# Designing a minibinder against a YciE/YciF family protein

The target, a YciE/YciF family protein from Alphaproteobacteria: MAHAEERLMEWLRDAHAMEQQAETMLSSLATRIENYPDVKAQIEAHLEETRRQASQLESCIQRRGGGTSTIKDLAGKFVAFGQGLSGIFVGDEIIKGALASYTFEQMEIASYRILIAAAEQVGDPETSAVCARILGEEEAMARWLAENLAPLTQRYLVREETPELEAQR

The starting binder, 78 residues long: DEDELDELEDLAEYVFRRASSRVSDDGGRVEGLESIYEFARFGIRMARDPDLPREDRRRFADIAQSFVILMSSLFLGR

A model of the two together, with the target as the first chain:
Amino acid sequence: MAHAEERLMEWLRDAHAMEQQAETMLSSLATRIENYPDVKAQIEAHLEETRRQASQLESCIQRRGGGTSTIKDLAGKFVAFGQGLSGIFVGDEIIKGALASYTFEQMEIASYRILIAAAEQVGDPETSAVCARILGEEEAMARWLAENLAPLTQRYLVREETPELEAQR
Amino acid sequence: DEDELDELEDLAEYVFRRASSRVSDDGGRVEGLESIYEFARFGIRMARDPDLPREDRRRFADIAQSFVILMSSLFLGR
């Protein structure tokens, strides 16, 4: 019980830091998308979900007697993450942004699965329910990305072959 | 498998060092690269965690590998 409760708190803090990083990435991606309005809209919708998820995790941590100050320090290290990516992507930024988003979703999904199990082990159904709701949202985002990567790639290739169109973003 | 995780960790460090030598010190690109490397290392740490079931450890290892591939793709042009 004491060990499991310590691991639950550690993993909650990890997930909170991940949501802060996802927020930074999604905000940067949303700002930079110019020619793919459906992708922009989905990223913006998920950005709002991510902000709520971070707040919900913060509440779980606080209810269990923890603080989030260390987590905010880690999130500050990643504030420039999305902007730092823009100078590296030449020509295929929209594709690389989608891949980065999908990769982050997979880490979040795995993390919420272990959080649900840990919350159940320690007898914390409120934390378990919060994490299960968030897991559903992350799975939906990952599913949307998986279903849309092929069409997005085709749209990118068509635009790339058309000199007067912008394909990058 | 600990041998595979050691190899993945070595690969992550190798890719990180290669990318670091090619990234400008400006514009947050070093921070972006470091963030992806930290996620790869987090995944490896979770894959080694004896408190997790084998299936979860394997999943984290696969995700860590995905972050290494992402780091290479974003910063080395693969």
């Amino acid at each position: 019980m004491a060990h499991a409760e310590e691991r639950l708190m550690e993993w909650l803090r990890d997930a909170h830091a991940m949501e802060q990083q996802a927020e930074t990435m999604l905000s940067s991606l949303a700002t930079r998308i110019e020619n793919y309005p459906d992708v922009k809209a989905q990223i913006e919708a998920h950005l709002e979900e991510t902000r709520r998820q971070a707040s919900q995790l913060e509440s779980c941590i606080q209810r269990r007697g923890g603080g989030t100050s260390t987590i905010k320090d880690l999130a500050g290290k990643f504030v420039a993450f999305g902007q730092g990516l823009s100078g590296i992507f030449v020509g295929d930024e929209i594709i690389k942004g989608a891949l980065a988003s999908y990769t982050f979703e997979q880490m979040e999904i795995a993390s919420y699965r272990i959080l649900i199990a840990a919350a159940e082990q320690v007898g914390d159904p409120e934390t378990s329910a919060v994490c299960a709701r968030i897991l559903g949202e992350e799975e939906a985002m990952a599913r949307w990305l998986a279903e849309n990567l092929a069409p997005l790639t085709q749209r990118y290739l068509v635009r790339e072959e058309t000199p007067e169109l912008e394909a990058q973003r | 498998d600990e041998d595979e995780l050691d190899e993945l960790e070595d690969l992550a460090e190798y890719v990180f060092r290669r990318a670091s030598s090619r990234v400008s010190d400006d514009g947050g690109r070093v921070e972006g690269l470091e963030s992806i490397y930290e996620f790869a290392r987090f995944g490896i740490r979770m894959a080694r965690d004896p408190d997790l079931p084998r299936e979860d450890r394997r999943r984290f290892a696969d995700i860590a590998q995905s972050f290494v591939i992402l780091m290479s793709s974003l910063f080395l042009g693969r």

The site was mostly helical. The target's M18, F81, F104 and M107 formed a hydrophobic middle, with I88 and K96 at one end and W11 and I114 at the other, near the charged R7, D14 and R113. The binder covered this surface with its second and third helices and the loop between them. All structures and binding changes here were computed, and none was measured.

## 1. M46->R and S72->E

With M46->R and S72->E, the binder was predicted to bind more tightly than the starting design. On helix 2, M46 had rested against the target's W11, whereas arginine formed a salt bridge with its D14. Binder residues E31 and S35 also picked up contacts with target V79. Position 72 had no lasting contact in either form, so the new charge pair was the likelier cause. This mutant became the running best.

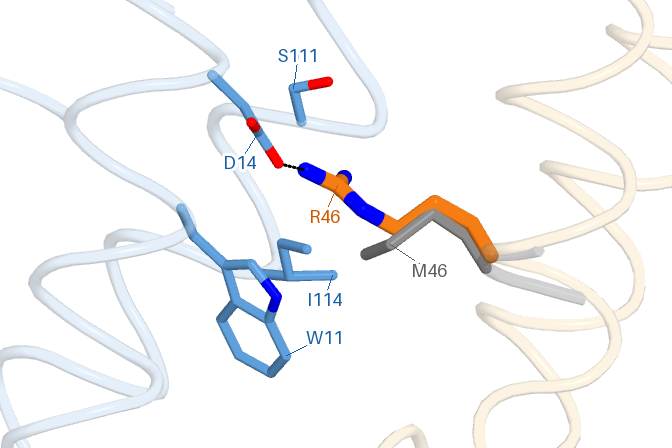
M46->R near target W11 and D14, with the old side chain in gray, the new in orange and target residues in blue. Here and below, any dashes link polar atoms that lie close in one sampled model; the text goes by what most predictions agree on, which may be fewer bonds.

## 2. G43->S and L74->Q

Together, G43->S and L74->Q were expected to hurt badly. Position 43 only grazed target M107 either way. On helix 3, L74 had lain against the target's I88, F89 and K96, but glutamine kept only F89, and the binder's contacts with target V79 disappeared too. A polar amide probably suited this greasy patch poorly.

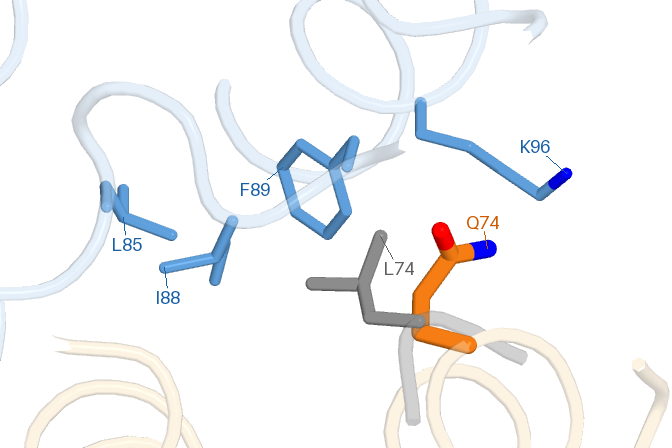
L74->Q beside target I88, F89 and K96.

## 3. R46->E and F75->Y

The mutant carrying R46->E and F75->Y came out far behind in the prediction. It could not be placed reliably, leaving only the old contacts as clues. Glutamate would put a negative charge where arginine had paired with target D14, while tyrosine would add a hydroxyl near target I88. Repulsion was a plausible cause.

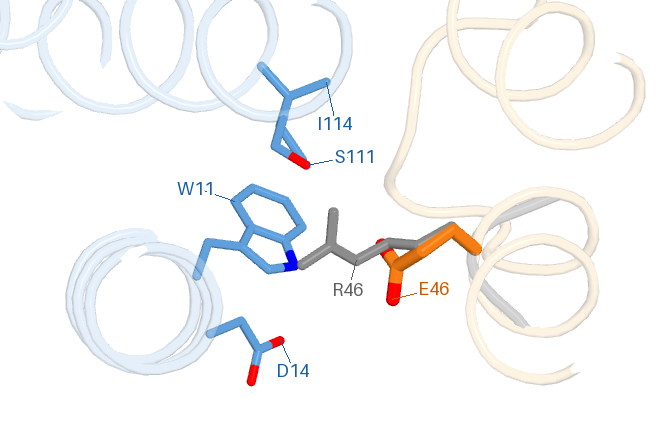
R46->E near target W11 and D14.

## 4. G28->E, S35->I and F67->Y

Combining G28->E, S35->I and F67->Y gave much weaker predicted binding, with no dependable model of the complex. G28 had skimmed the target's Q83 and G84, S35 had hydrogen-bonded to its V79 backbone, and F67 had covered its T103, F104 and M107. Crowding, a lost hydrogen bond or a buried hydroxyl could each have contributed.

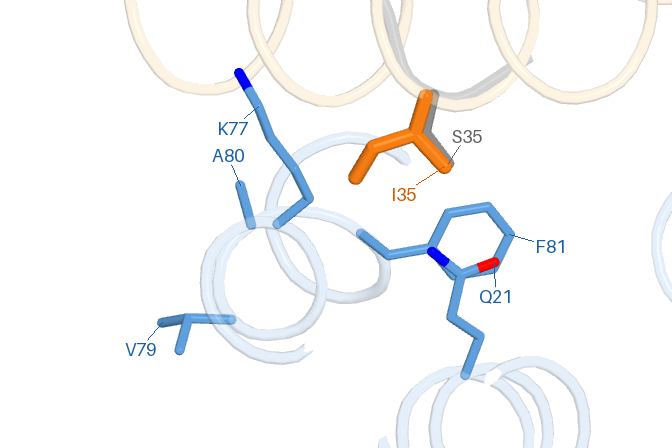
S35->I beside target V79, A80 and F81.

## 5. R46->N and L74->D

The replacements R46->N and L74->D were expected to hurt greatly, and the binder's position became uncertain. Short, neutral asparagine could not preserve the salt bridge to target D14. Aspartate introduced a charge where leucine had met target I88 and F89, and burying a charge is costly. Both ends of the interface may have suffered.

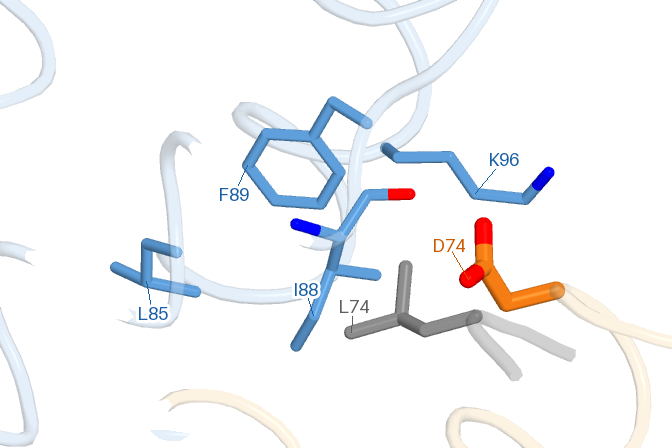
L74->D among target L85, I88, F89 and K96.

## 6. F42->Q and R45->Y

With F42->Q and R45->Y, both on helix 2, the prediction fell far below the running best. F42 had spanned the target's D14, M18, F78 and M107, while glutamine merely brushed M107. Replacing R45 removed a positive charge near target K77, but any relief seemed outweighed by the loss of the broad ring at 42.

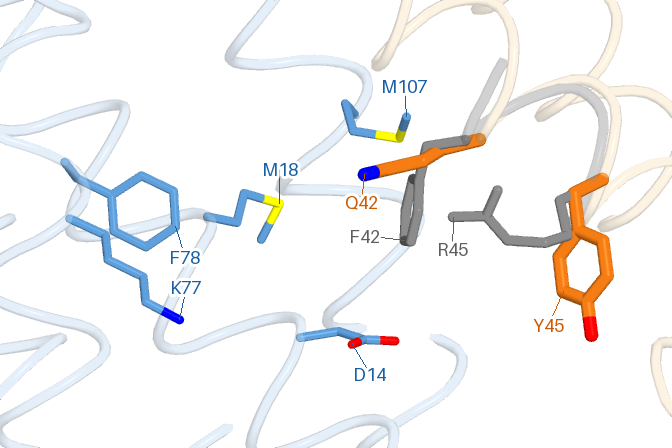
F42->Q and R45->Y near target M18, K77, F78 and M107.

## 7. E31->G, F42->I and F60->L

A mutant with E31->G, F42->I and F60->L was predicted to bind far more weakly, and no trustworthy arrangement emerged. E31 had touched target V79, and both rings had met target M107. The smaller side chains, although hydrophobic, may have left gaps, and glycine may have loosened helix 2.

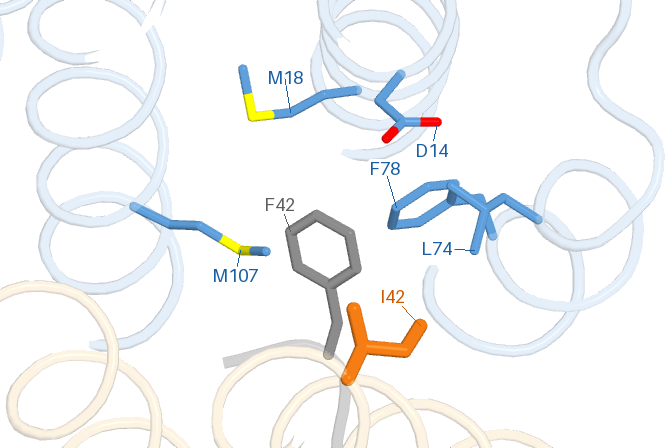
F42->I facing target D14, M18, F78 and M107.

## 8. L52->I, D56->I and R59->Q

The combination of L52->I, D56->I and R59->Q came out ahead in the prediction. In the loop, I52 retained leucine's contacts with target W11 and I114. On helix 3, I56 lay against target R113 as well as I114, and Q59 hydrogen-bonded to R113, where R59 had set two positive charges close together. Added nonpolar contact and reduced repulsion may both have helped. All three replacements joined the running best.

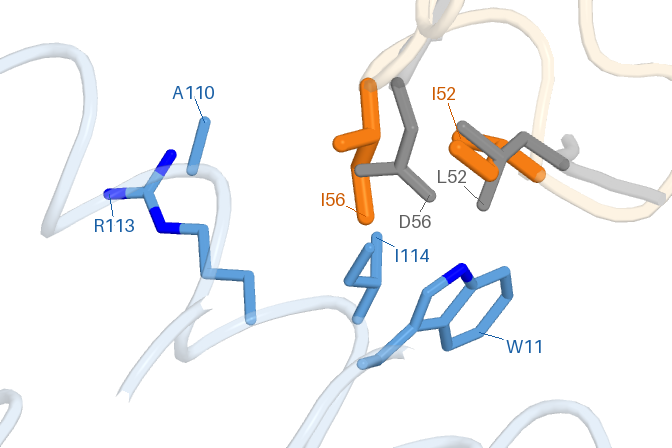
D56->I and L52->I beside target W11, R113 and I114.

## 9. R29->A, E31->F and I63->L

Against the new running best, R29->A, E31->F and I63->L were expected to hurt severely. Alanine lost R29's hydrogen bond to the target's G87 backbone, and F31 traded contact with target V79 for glancing touches nearby. L63 still met target Q106 and M107, although binder F67 lost target F104. Losing hold of the target's loops offered one explanation.

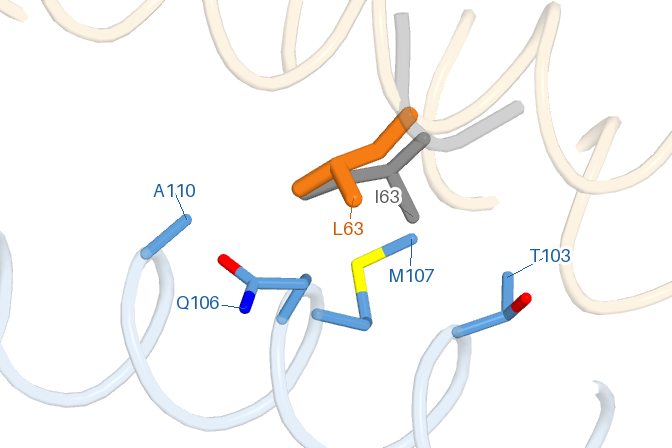
I63->L next to target Q106 and M107.

## 10. S35->I, I63->V and L74->F

Predicted binding was essentially unchanged by S35->I, I63->V and L74->F, and they were not kept. I35 exchanged the hydrogen bond to target V79 for packing against A80 and F81. V63 held the target's Q106 and M107, while F74 added its L99 to I88 and K96. These hydrophobic replacements appeared tolerable, making S35->I a less likely sole cause in mutant 4.

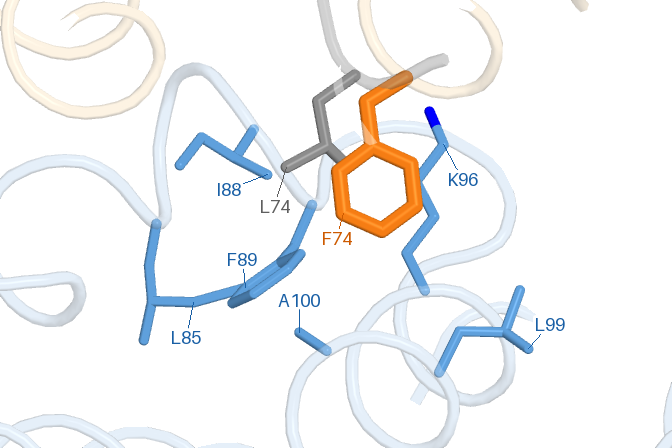
L74->F among target I88, K96 and L99.

## 11. I63->E, S73->Q and L74->F

With I63->E, S73->Q and L74->F, the binder was predicted to bind more weakly. F74 now met the target's F89, K96 and A100, and position 73 still hardly reached K96. Since mutant 10 had tolerated F74, suspicion fell on E63, which kept isoleucine's partners, target Q106 and M107, but brought charge against the nonpolar methionine.

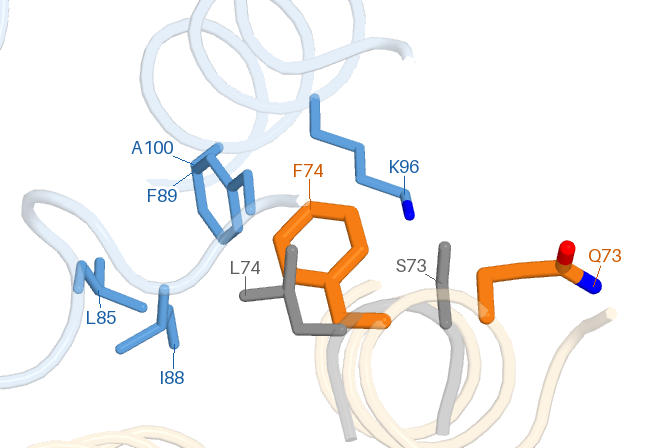
L74->F and S73->Q near target F89, K96 and A100.

## 12. R29->A, F42->M and D51->P

The set R29->A, F42->M and D51->P finished far behind in the prediction. A29 lacked the hydrogen bond to target G87, and M42 only skimmed target F78 and M107. In the loop, proline gave up D51's hydrogen bond to target H3 and salt bridge to R7. With three separate regions disturbed, the blame could not be divided.

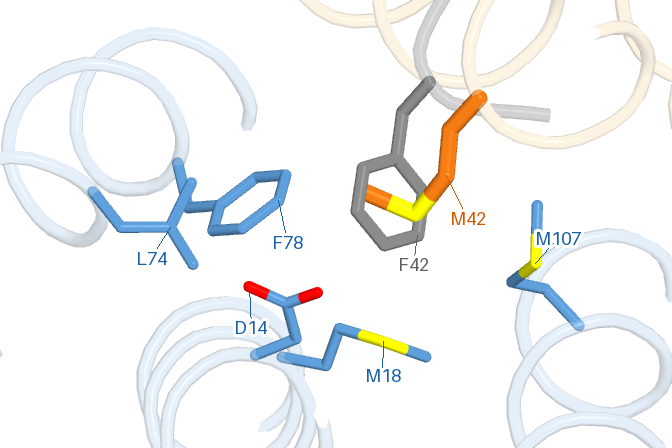
F42->M facing target M18, F78 and M107.

## 13. E34->N, I52->Y and F60->I

Much weaker binding was predicted for E34->N, I52->Y and F60->I, and the complex could not be modelled with confidence. E34 had lacked a steady partner, which pointed to the other two. Tyrosine may have been too bulky beside target W11 and I114, or isoleucine too small to replace F60 across target M107, A110 and I114.

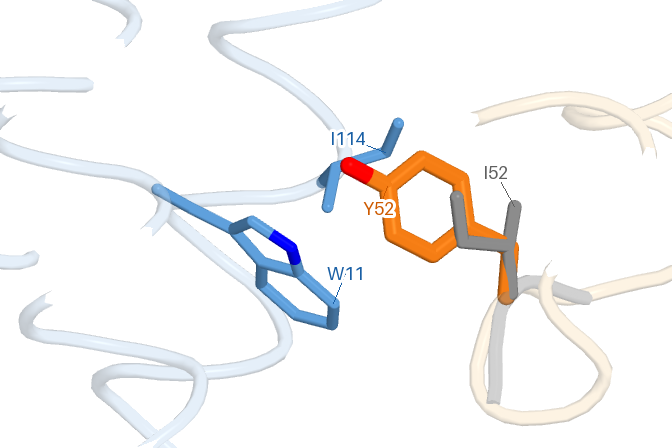
I52->Y beside target W11 and I114.

## 14. G32->R, E34->S and F39->Y

The helix 2 replacements G32->R, E34->S and F39->Y came out about level in the prediction. R32 gained contacts with target I88 and F89, and position 34 stayed uninvolved. Y39 kept target F104 but exchanged Q21, F78 and F81 for M18 and M107. Gains and losses may have cancelled, and the running best stayed as it was.

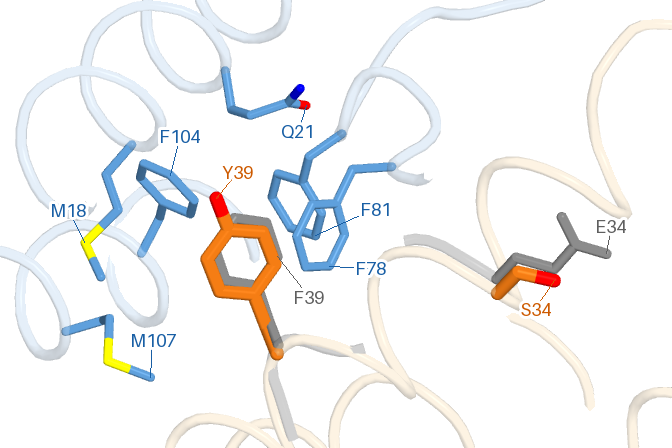
F39->Y and E34->S with target M18, F81, F104 and M107.

## 15. R29->W and F60->L

Pairing R29->W with F60->L was expected to hurt a great deal, and it left the binding geometry unresolved. Tryptophan replaced the arginine that had bonded to target G87, and leucine removed the ring over target M107, A110 and I114. As in mutants 7 and 13, losing F60 accompanied an uncertain complex, suggesting that its ring mattered.

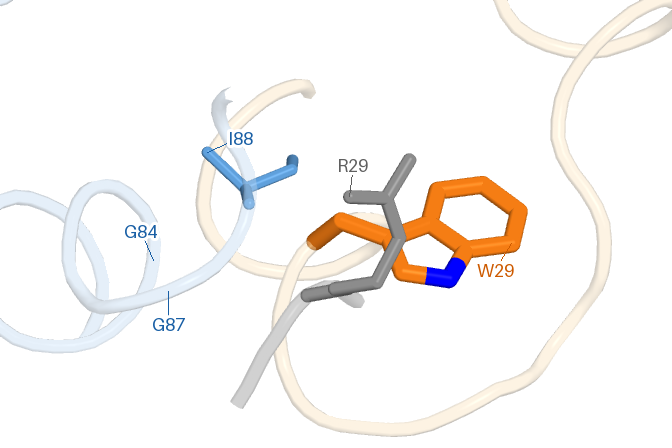
R29->W near target G84, G87 and I88.

## 16. F39->W, R46->Y and I63->F

The prediction put F39->W, R46->Y and I63->F far behind the running best. Yet W39 hydrogen-bonded to target Q21, Y46 did so to target D14, and F63 added target A110. Losing the D14 salt bridge, along with the contacts of binder I56 and Q59 with target R113, may have cost more than these larger rings supplied.

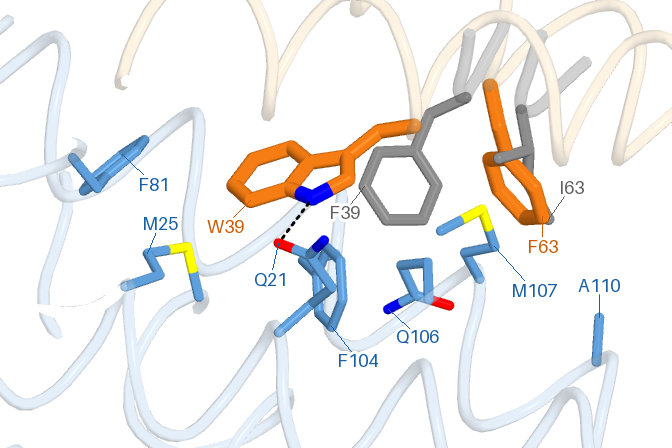
F39->W and I63->F among target Q21, F104, M107 and A110.

## 17. E31->D, E38->L and F67->M

After E31->D, E38->L and F67->M, the binder was predicted to bind much more weakly. Position 31 shifted from target V79 to G84, and position 38 lost only faint contacts. F67 had reached the target's F81, T103, F104 and M107, whereas methionine kept just T103. Uncovering the hydrophobic middle was probably the main cost.

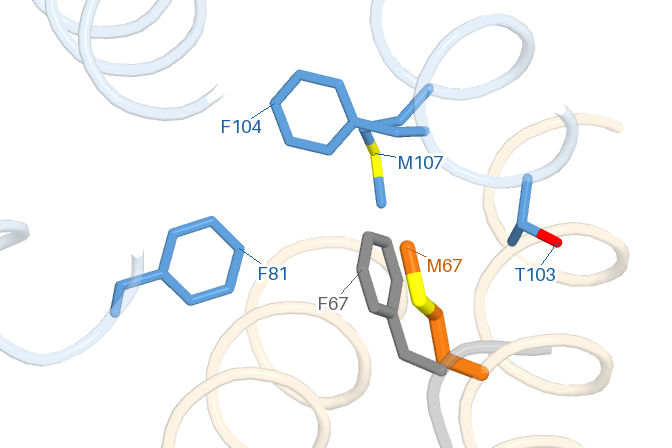
F67->M facing target F81, T103, F104 and M107.

## 18. E34->R, E38->Y and L70->Y

The replacements E34->R, E38->Y and L70->Y were expected to hurt substantially. Neither R34 nor Y38 engaged the target consistently, and Y70 sat against target A100 as leucine had. The contacts did not explain this result.

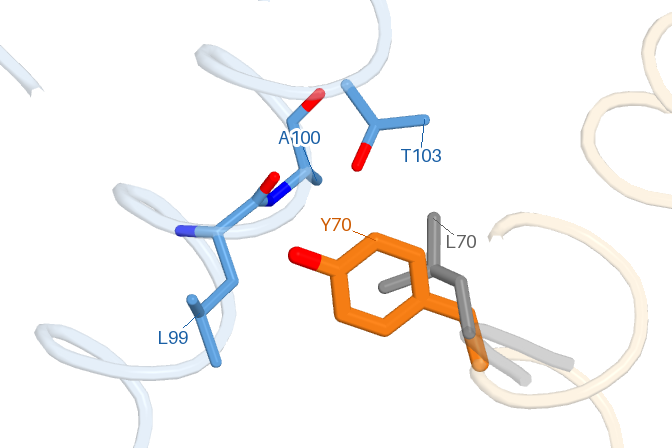
L70->Y beside target L99, A100 and T103.

## What the target wanted from a binder

The best design overall was mutant 8: DEDELDELEDLAEYVFRRASSRVSDDGGRVEGLESIYEFARFGIRRARDPDIPREIRRQFADIAQSFVILMESLFLGR

It carried M46->R, S72->E, L52->I, D56->I and R59->Q, and came out far ahead of the start in the prediction, with a confidently modelled interface.

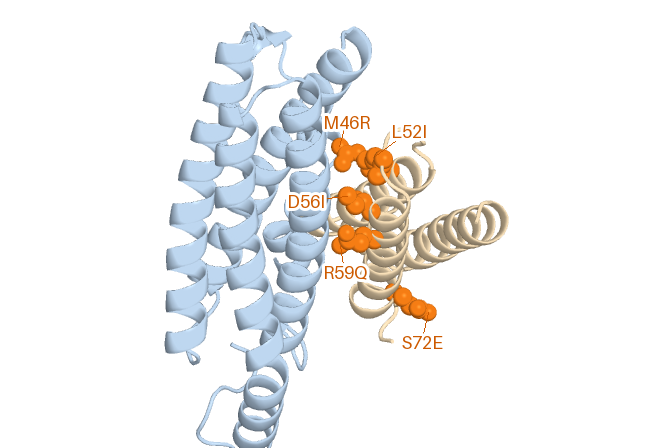
The whole final complex, with the target in pale blue, the binder in pale orange and side chains that differ from the start as orange spheres.

Because replacements always came in groups, preferences at single positions remained inferences. The predictions favored phenylalanine at binder positions 42, 60 and 67, around target M107. Position 39 accepted phenylalanine or tyrosine, 63 isoleucine or valine, and 74 leucine or phenylalanine.

Around that core, they favored matched polar partners: binder R46 with target D14, binder D49 and D51 with target R7, binder Q59 with target R113, and binder R29 with the target's G87 backbone. Isoleucines at 52 and 56 suited the surface around target I114. The changes to avoid, by these predictions, were smaller side chains in place of the central rings, polar or charged ones at 63 and 74, like charges facing target D14 or R113, and extra bulk gained at the expense of a salt bridge or hydrogen bond.